Nanobody design against an HTH hxlR-type domain-containing protein from Actinomycetes

Target sequence: MGLVRDVLARVGDKWTVLVITTLGDGPLRFTALHERIAGVSQRMLSQTLRSLTRDGLITRTAYAEVPPRVEYELTPLGRSLSDTVTHVVRWVQAHQIEIVHNREVFDGAGSAAP

Starting nanobody, numbered sequentially along the chain: QVQLVESGGGLVQAEGSLRLSCLVSGDISDDRPLGWYRQAPGKQREFVARIWNDGVTDYADSVRGRFTISKDNSKKTLYLQMGSLQPEDTAVYYCRLGGYYPYWGQGTQVTVSS

The two are predicted to dock like this:
């Protein structure tokens, strides 16, 4: 139960979701991830990548080149989580007109308060 | 809604060449990456190539130097020029529109005979 809570909190983390979805497009180096994820600091990106690696959601591969090349890639488990996130996004898109309408009705009812 | 339609697959002899096309239709943002993936029988789907909106390209090590990804924004078409084909390149090739809400094509079969 503690693991479930930890993973759910991680899925709710903005940087975790952005890293997972960006890596859904294929492997990337740290600098490329930093460039493609607007607003993330190097410290936060490094922390997020370490956490995802610890959970087996991504792999870090160091290639023997000069200078060395390091890439991050989704594991099969990480891709499974990315697919789950996509389902939530699709649900929001499928219902966004209804949600916006409901918000307008609610906000209009609140403005009529005594 | 976005649709991706691949074409250009087929049977080709080893060392041959083939060009795949992917027509992207529907309402899309120009800032989303486009890419190619492949899945050989009994294997997991793997990254082949990606092109970002700013023109930067990335390739899997297994295809670097042999394949070239490109796009024509006016025709909304993504291309994969495949050269020096080997039997190991045999797979179903998928076009992908990446980002937060990815779309996949149906795939096109590429078969490389020895």
């Amino acid at each position: 139960m503690g693991l479930v809570r930890d993973v759910l909190a991680r899925v709710g983390d903005k940087w975790t979701v952005l890293v997972i979805t960006t890596l859904g497009d294929g492997p990337l180096r740290f600098t490329a991830l930093h460039e493609r994820i607007a607003g993330v600091s190097q410290r936060m990106l490094s922390q997020t990548l370490r956490s995802l690696t610890r959970d087996g959601l991504i792999t870090r591969t160091a290639y023997a080149e000069v200078p060395p090349r390091v890439e991050y890639e989704l594991t099969p488990l990480g891709r499974s989580l990315s697919d789950t996130v996509t389902h939530v996004v699709r649900w929001v898109q499928a219902h966004q007109i209804e949600i916006v309408h409901n918000r307008e009705v609610f906000d209009g009812a609140g403005s009529a308060a005594p | 809604q976005v649709q991706l339609v691949e074409s250009g697959g087929g049977l080709v002899q080893a060392e041959g060449s083939l060009r795949l096309s992917c027509l992207v239709s529907g309402d899309i943002s120009d800032d989303r990456p486009l890419g190619w993936y492949r899945q050989a029988p009994g294997k997991q789907r793997e990254f082949v190539a990606r092109i970002w909106n700013d023109g930067v390209t990335d390739y899997a090590d297994s295809v670097r130097g042999r394949f070239t990804i490109s796009k024509d924004n006016s025709k909304k078409t993504l291309y994969l020029q495949m050269g020096s084909l080997q039997p190991e390149d045999t797979a179903v090739y998928y076009c992908r529109l990446g980002g937060y809400y990815p779309y996949w094509g149906q795939g096109t079969q590429v078969t490389v005979s020895s």

All structures and changes in binding described here come from prediction, not from measurement.

The first variant, Pro102Asp in the nanobody's CDR3, is predicted to be harmful. It trades a rigid ring for a negative charge, but neither it nor the starting design settles into a reliable pose, so contacts cannot explain the result. The start remains the working design.

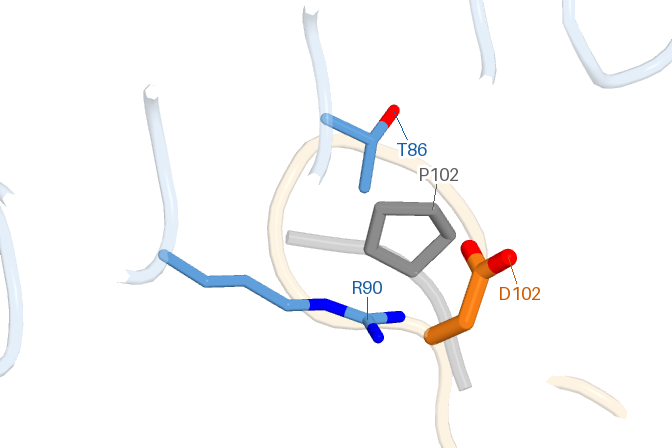
Pro102Asp with target Thr86 and Arg90, showing the old side chain in gray, the new one in orange and target residues in blue. Only one of the repeated predictions is pictured each time, with dashes for its possible hydrogen bonds; only those that persist from model to model count as bonds in the text.

Asp54Thr, in CDR2, is predicted to be helpful and gives the new working design. The nanobody now has a credible pose, in which Thr54 hydrogen bonds to the backbone of target Glu35 and packs against Glu35, Arg36 and Ala38. A small, neutral hydroxyl side chain probably suits this helix end better than a carboxylate, which Glu35 could repel.

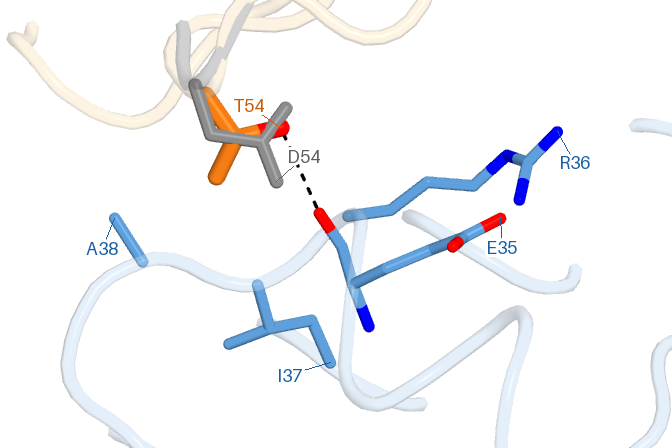
Asp54Thr with target Glu35, Arg36, Ile37 and Ala38, the old binder laid onto the new pose.

At the same position, Thr54Trp is predicted to be very harmful. With threonine's hydrogen bond and close packing given up, no dependable pose remains. The indole is likely too large for a spot so near the target backbone, and Thr54 stays.

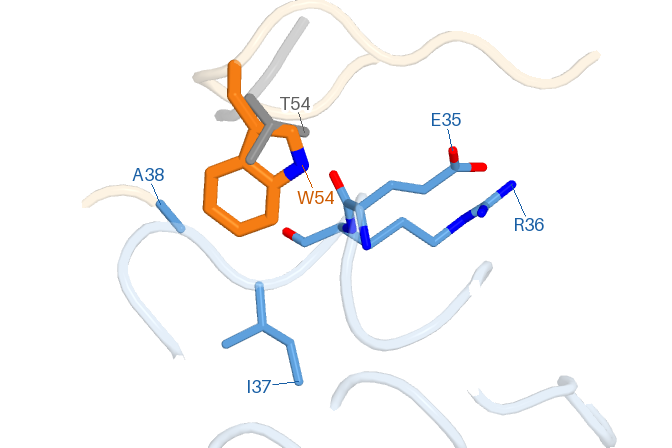
Thr54Trp with target Glu35, Arg36, Ile37 and Ala38, the variant laid onto the earlier pose.

Asn53Gln/Tyr100Leu, spanning CDR2 and CDR3, is predicted to be helpful, and both substitutions enter the working design. Asn53 has no consistent contact, while Gln53 just grazes target Ala38. Tyr100 lies against target Val17 and Val89; Leu100 lies against Val17, Thr21 and Val85 and keeps the backbone hydrogen bond to Thr86. Leucine plausibly fits this largely nonpolar surface between helices, though this variant alone cannot divide the credit.

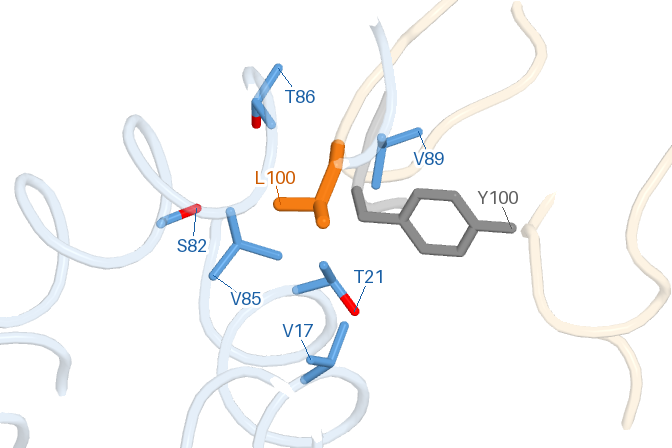
Tyr100Leu with target Val17, Thr21, Ser82, Val85, Thr86 and Val89.

Val56Leu/Leu100Phe is predicted to be strongly harmful and is discarded. In the working design, CDR2 residue Val56 rests on target Glu35 and Arg36 while Leu100 occupies the nonpolar patch, but the variant has no convincing pose. Both side chains grow, so crowding is possible. Either could be responsible, and the earlier tyrosine shows that a ring at 100 can be compatible with docking.

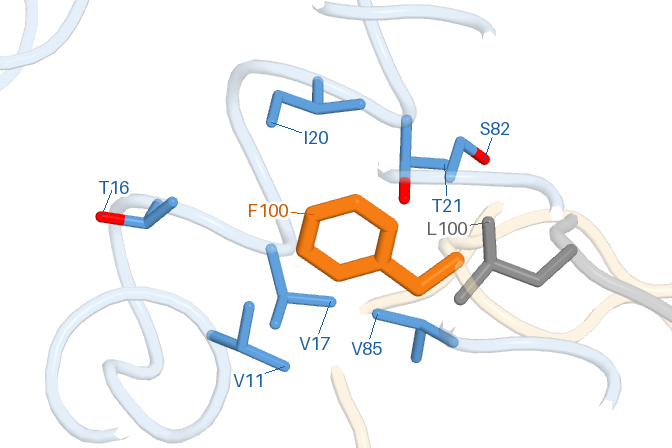
Leu100Phe with target residues including Val17, Ile20, Thr21 and Val85.

Asp27Ser/Val56His is predicted to be harmful, leaving the working design unchanged. In CDR1, Asp27 only brushes target Gln96, and serine makes no lasting contact. His56 hydrogen bonds to target Arg36 and packs on it, but loses valine's contact with Glu35. That lost packing may matter, although the two substitutions are not separated.

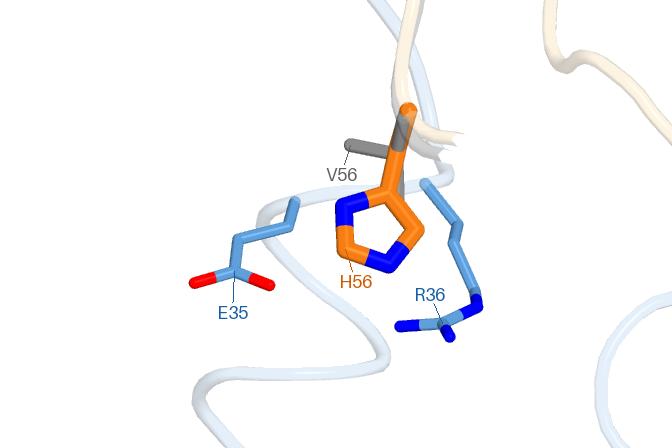
Val56His with target Glu35 and Arg36.

The prediction for Arg50Asn/Tyr101Gln is very harmful, and neither substitution is kept. Arg50, in CDR2, forms a salt bridge with target Asp25, and Tyr101, in CDR3, packs along target Arg90 and Gln93. With both replaced, the pose becomes unreliable. A short, neutral asparagine cannot reproduce the salt bridge, which is a plausible cause, but the change at 101 may contribute.

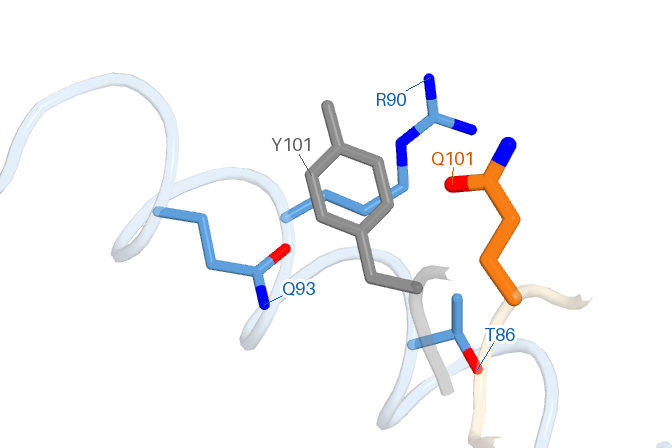
Tyr101Gln with target Thr86, Arg90 and Gln93.

On its own, Leu100Val is predicted to be harmless, with no clear gain, so leucine stays. Valine retains the contacts with target Thr21 and Val85 and the backbone hydrogen bond to Thr86. It gives up Val17 but packs on Thr86 and Val89. The patch appears to accept either branched aliphatic side chain.

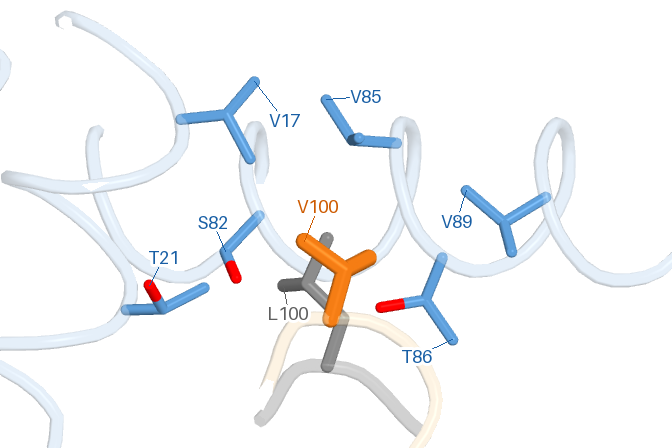
Leu100Val with target Val17, Thr21, Ser82, Val85, Thr86 and Val89.

Tyr101Glu is also predicted to be harmless, and the working design keeps its tyrosine. Glutamate packs on target Arg90 and Gln93 as the ring does and adds a salt bridge to Arg90. The cost of pulling charged groups away from water may cancel what the pair provides. The aromatic ring seems dispensable here.

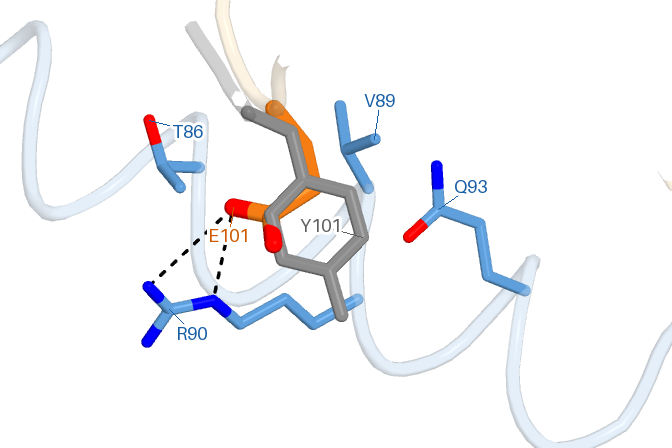
Tyr101Glu with target Thr86, Val89, Arg90 and Gln93.

With the opposite charge, Tyr101Lys is predicted to be harmful and is dropped. Lysine loses the packing on target Arg90 and Gln93 and makes only a glancing contact with Thr86. The nanobody shifts: its Arg96 gains a salt bridge to target Asp25, and its Leu100 reaches Ser82 but loses the backbone hydrogen bond to Thr86. Repulsion between the lysine and Arg90 could drive this rearrangement.

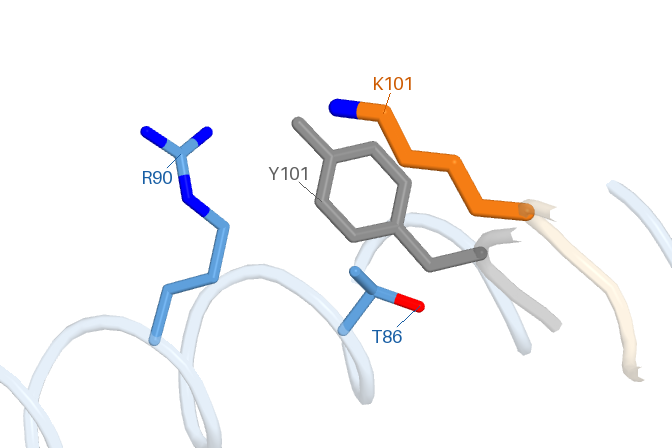
Tyr101Lys with target Thr86 and Arg90, the old binder laid onto the new pose.

Changing both CDR3 neighbors, Leu100Asn/Tyr101Ile, is predicted to be harmful and is not carried forward. Asn100 abandons the nonpolar patch and the Thr86 hydrogen bond, bonding instead to target Arg79 and Ser82. Ile101 packs on target Thr86 and Arg90 but misses Gln93. In the shifted pose, nanobody Arg32 packs on target Thr21, Arg96 pairs with target Asp25, and Tyr103 hydrogen bonds to target Arg90. These gains apparently fail to replace leucine's packing, though isoleucine may share the blame.

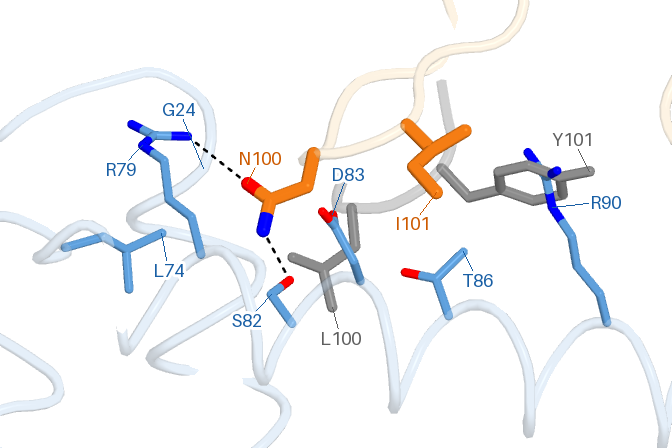
Leu100Asn/Tyr101Ile with target residues including Arg79, Ser82, Thr86 and Arg90, the old binder laid onto the new pose.

Back in CDR2, Thr54Ile is predicted to be severely harmful, so threonine is retained. No trustworthy pose survives. Isoleucine branches like threonine but is larger and has no hydroxyl to offer the backbone of target Glu35. Together with the aspartate and tryptophan results, this suggests that the site needs a small, uncharged hydrogen bond donor.

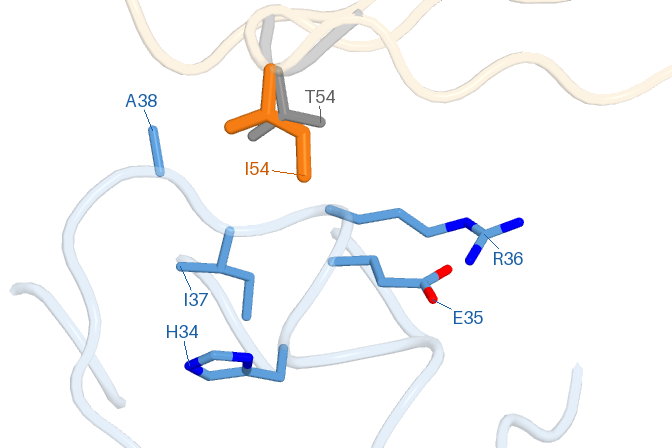
Thr54Ile with target His34, Glu35, Arg36, Ile37 and Ala38, the variant laid onto the earlier pose.

In CDR1, Arg32Tyr is predicted to be helpful and joins the working design. The arginine has no stable contact in the working pose, whereas tyrosine packs on target Leu18 and Thr21. Nanobody Gln53 also settles more closely against target Ala38. The ring probably covers this nonpolar helix face better than a flexible, charged chain, extending the surface that Leu100 already engages.

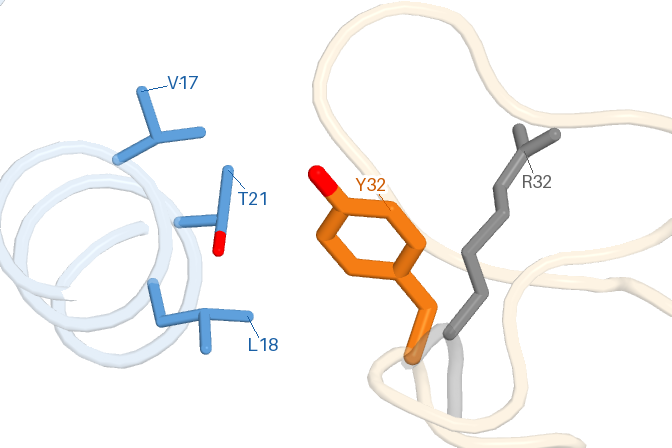
Arg32Tyr with target Val17, Leu18 and Thr21.

Next door, Asp31His is predicted to be harmless but no improvement, and Asp31 remains. Both residues pack on target Leu18, and histidine adds a hydrogen bond to target Lys14. An exposed bond to a mobile lysine may be worth little in competition with water.

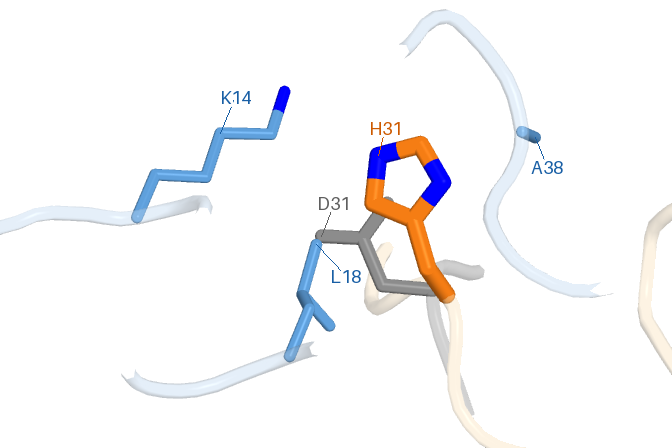
Asp31His with target Lys14, Leu18 and Ala38.

The reversion Gln53Asn is predicted to be neutral, so glutamine stays. The shorter amide merely skims target Ala38, where glutamine packs against it. That contact seems to count for little, which suggests that Tyr100Leu supplied most of the earlier gain from Asn53Gln/Tyr100Leu.

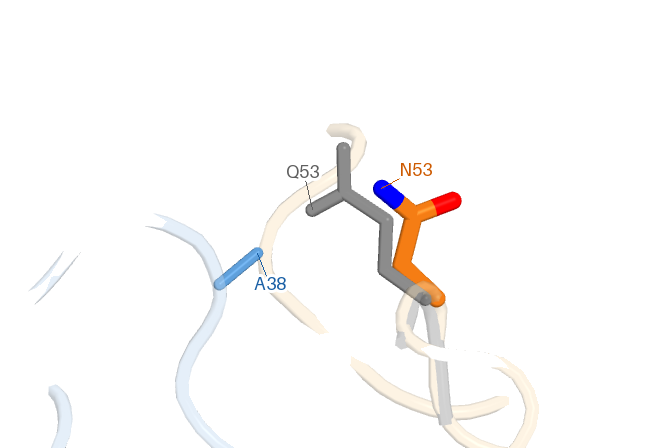
Gln53Asn with target Ala38.

Tyr101Ala is predicted to be helpful and is adopted. Tyrosine at this stage packs on target Thr86, Arg90 and Gln93. Alanine packs on Val89 and Arg90, and its backbone hydrogen bonds to Gln93. Removing the ring probably lets CDR3 sit closer to the helix, a benefit that the longer glutamate and lysine would not offer.

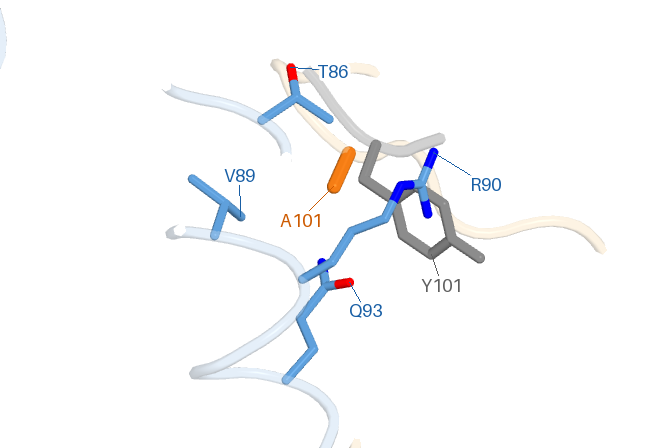
Tyr101Ala with target Thr86, Val89, Arg90 and Gln93.

The best design overall carries Arg32Tyr/Asn53Gln/Asp54Thr/Tyr100Leu/Tyr101Ala. It is predicted to bind far better than the start, with moderate confidence in the modelled interface.

Final sequence: QVQLVESGGGLVQAEGSLRLSCLVSGDISDDYPLGWYRQAPGKQREFVARIWQTGVTDYADSVRGRFTISKDNSKKTLYLQMGSLQPEDTAVYYCRLGGLAPYWGQGTQVTVSS

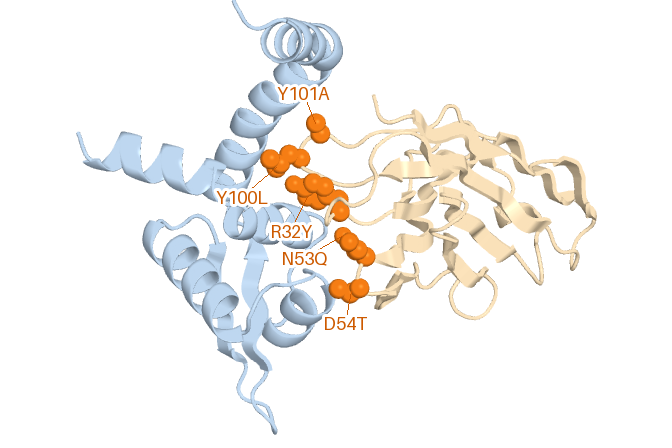
The final complex, with the target in pale blue, the nanobody in pale orange and side chains that differ from the start as orange spheres.

The predictions favor a binder that covers the target's nonpolar patch of Val17, Leu18, Thr21, Val85 and Val89, using an aromatic residue at nanobody position 32 and leucine or valine at 100. They favor alanine at 101, with the CDR3 backbone hydrogen bonding to target Thr86 and Gln93 and nanobody Tyr103 also engaging Gln93. In CDR2, they favor threonine at 54 against the backbone of target Glu35, with Val56 packed alongside.

Around this core, the final model has salt bridges from nanobody Asp31, Arg50 and Asp58 to target Lys14, Asp25 and Arg36, respectively, and nanobody Trp52 packs on target Thr22 and Arg36. Of these, Asp31 appears replaceable, Arg50 is changed only as part of a pair, and Trp52 and Asp58 are untested.

The predictions argue against aspartate or larger hydrophobic residues at 54 and a positive charge at 101. Less certainly, because the evidence comes from paired substitutions, they disfavor losing Arg50, enlarging Val56 or placing asparagine at 100. Extra polar contacts from side chains at 31 and 101 bring no predicted gain on their own.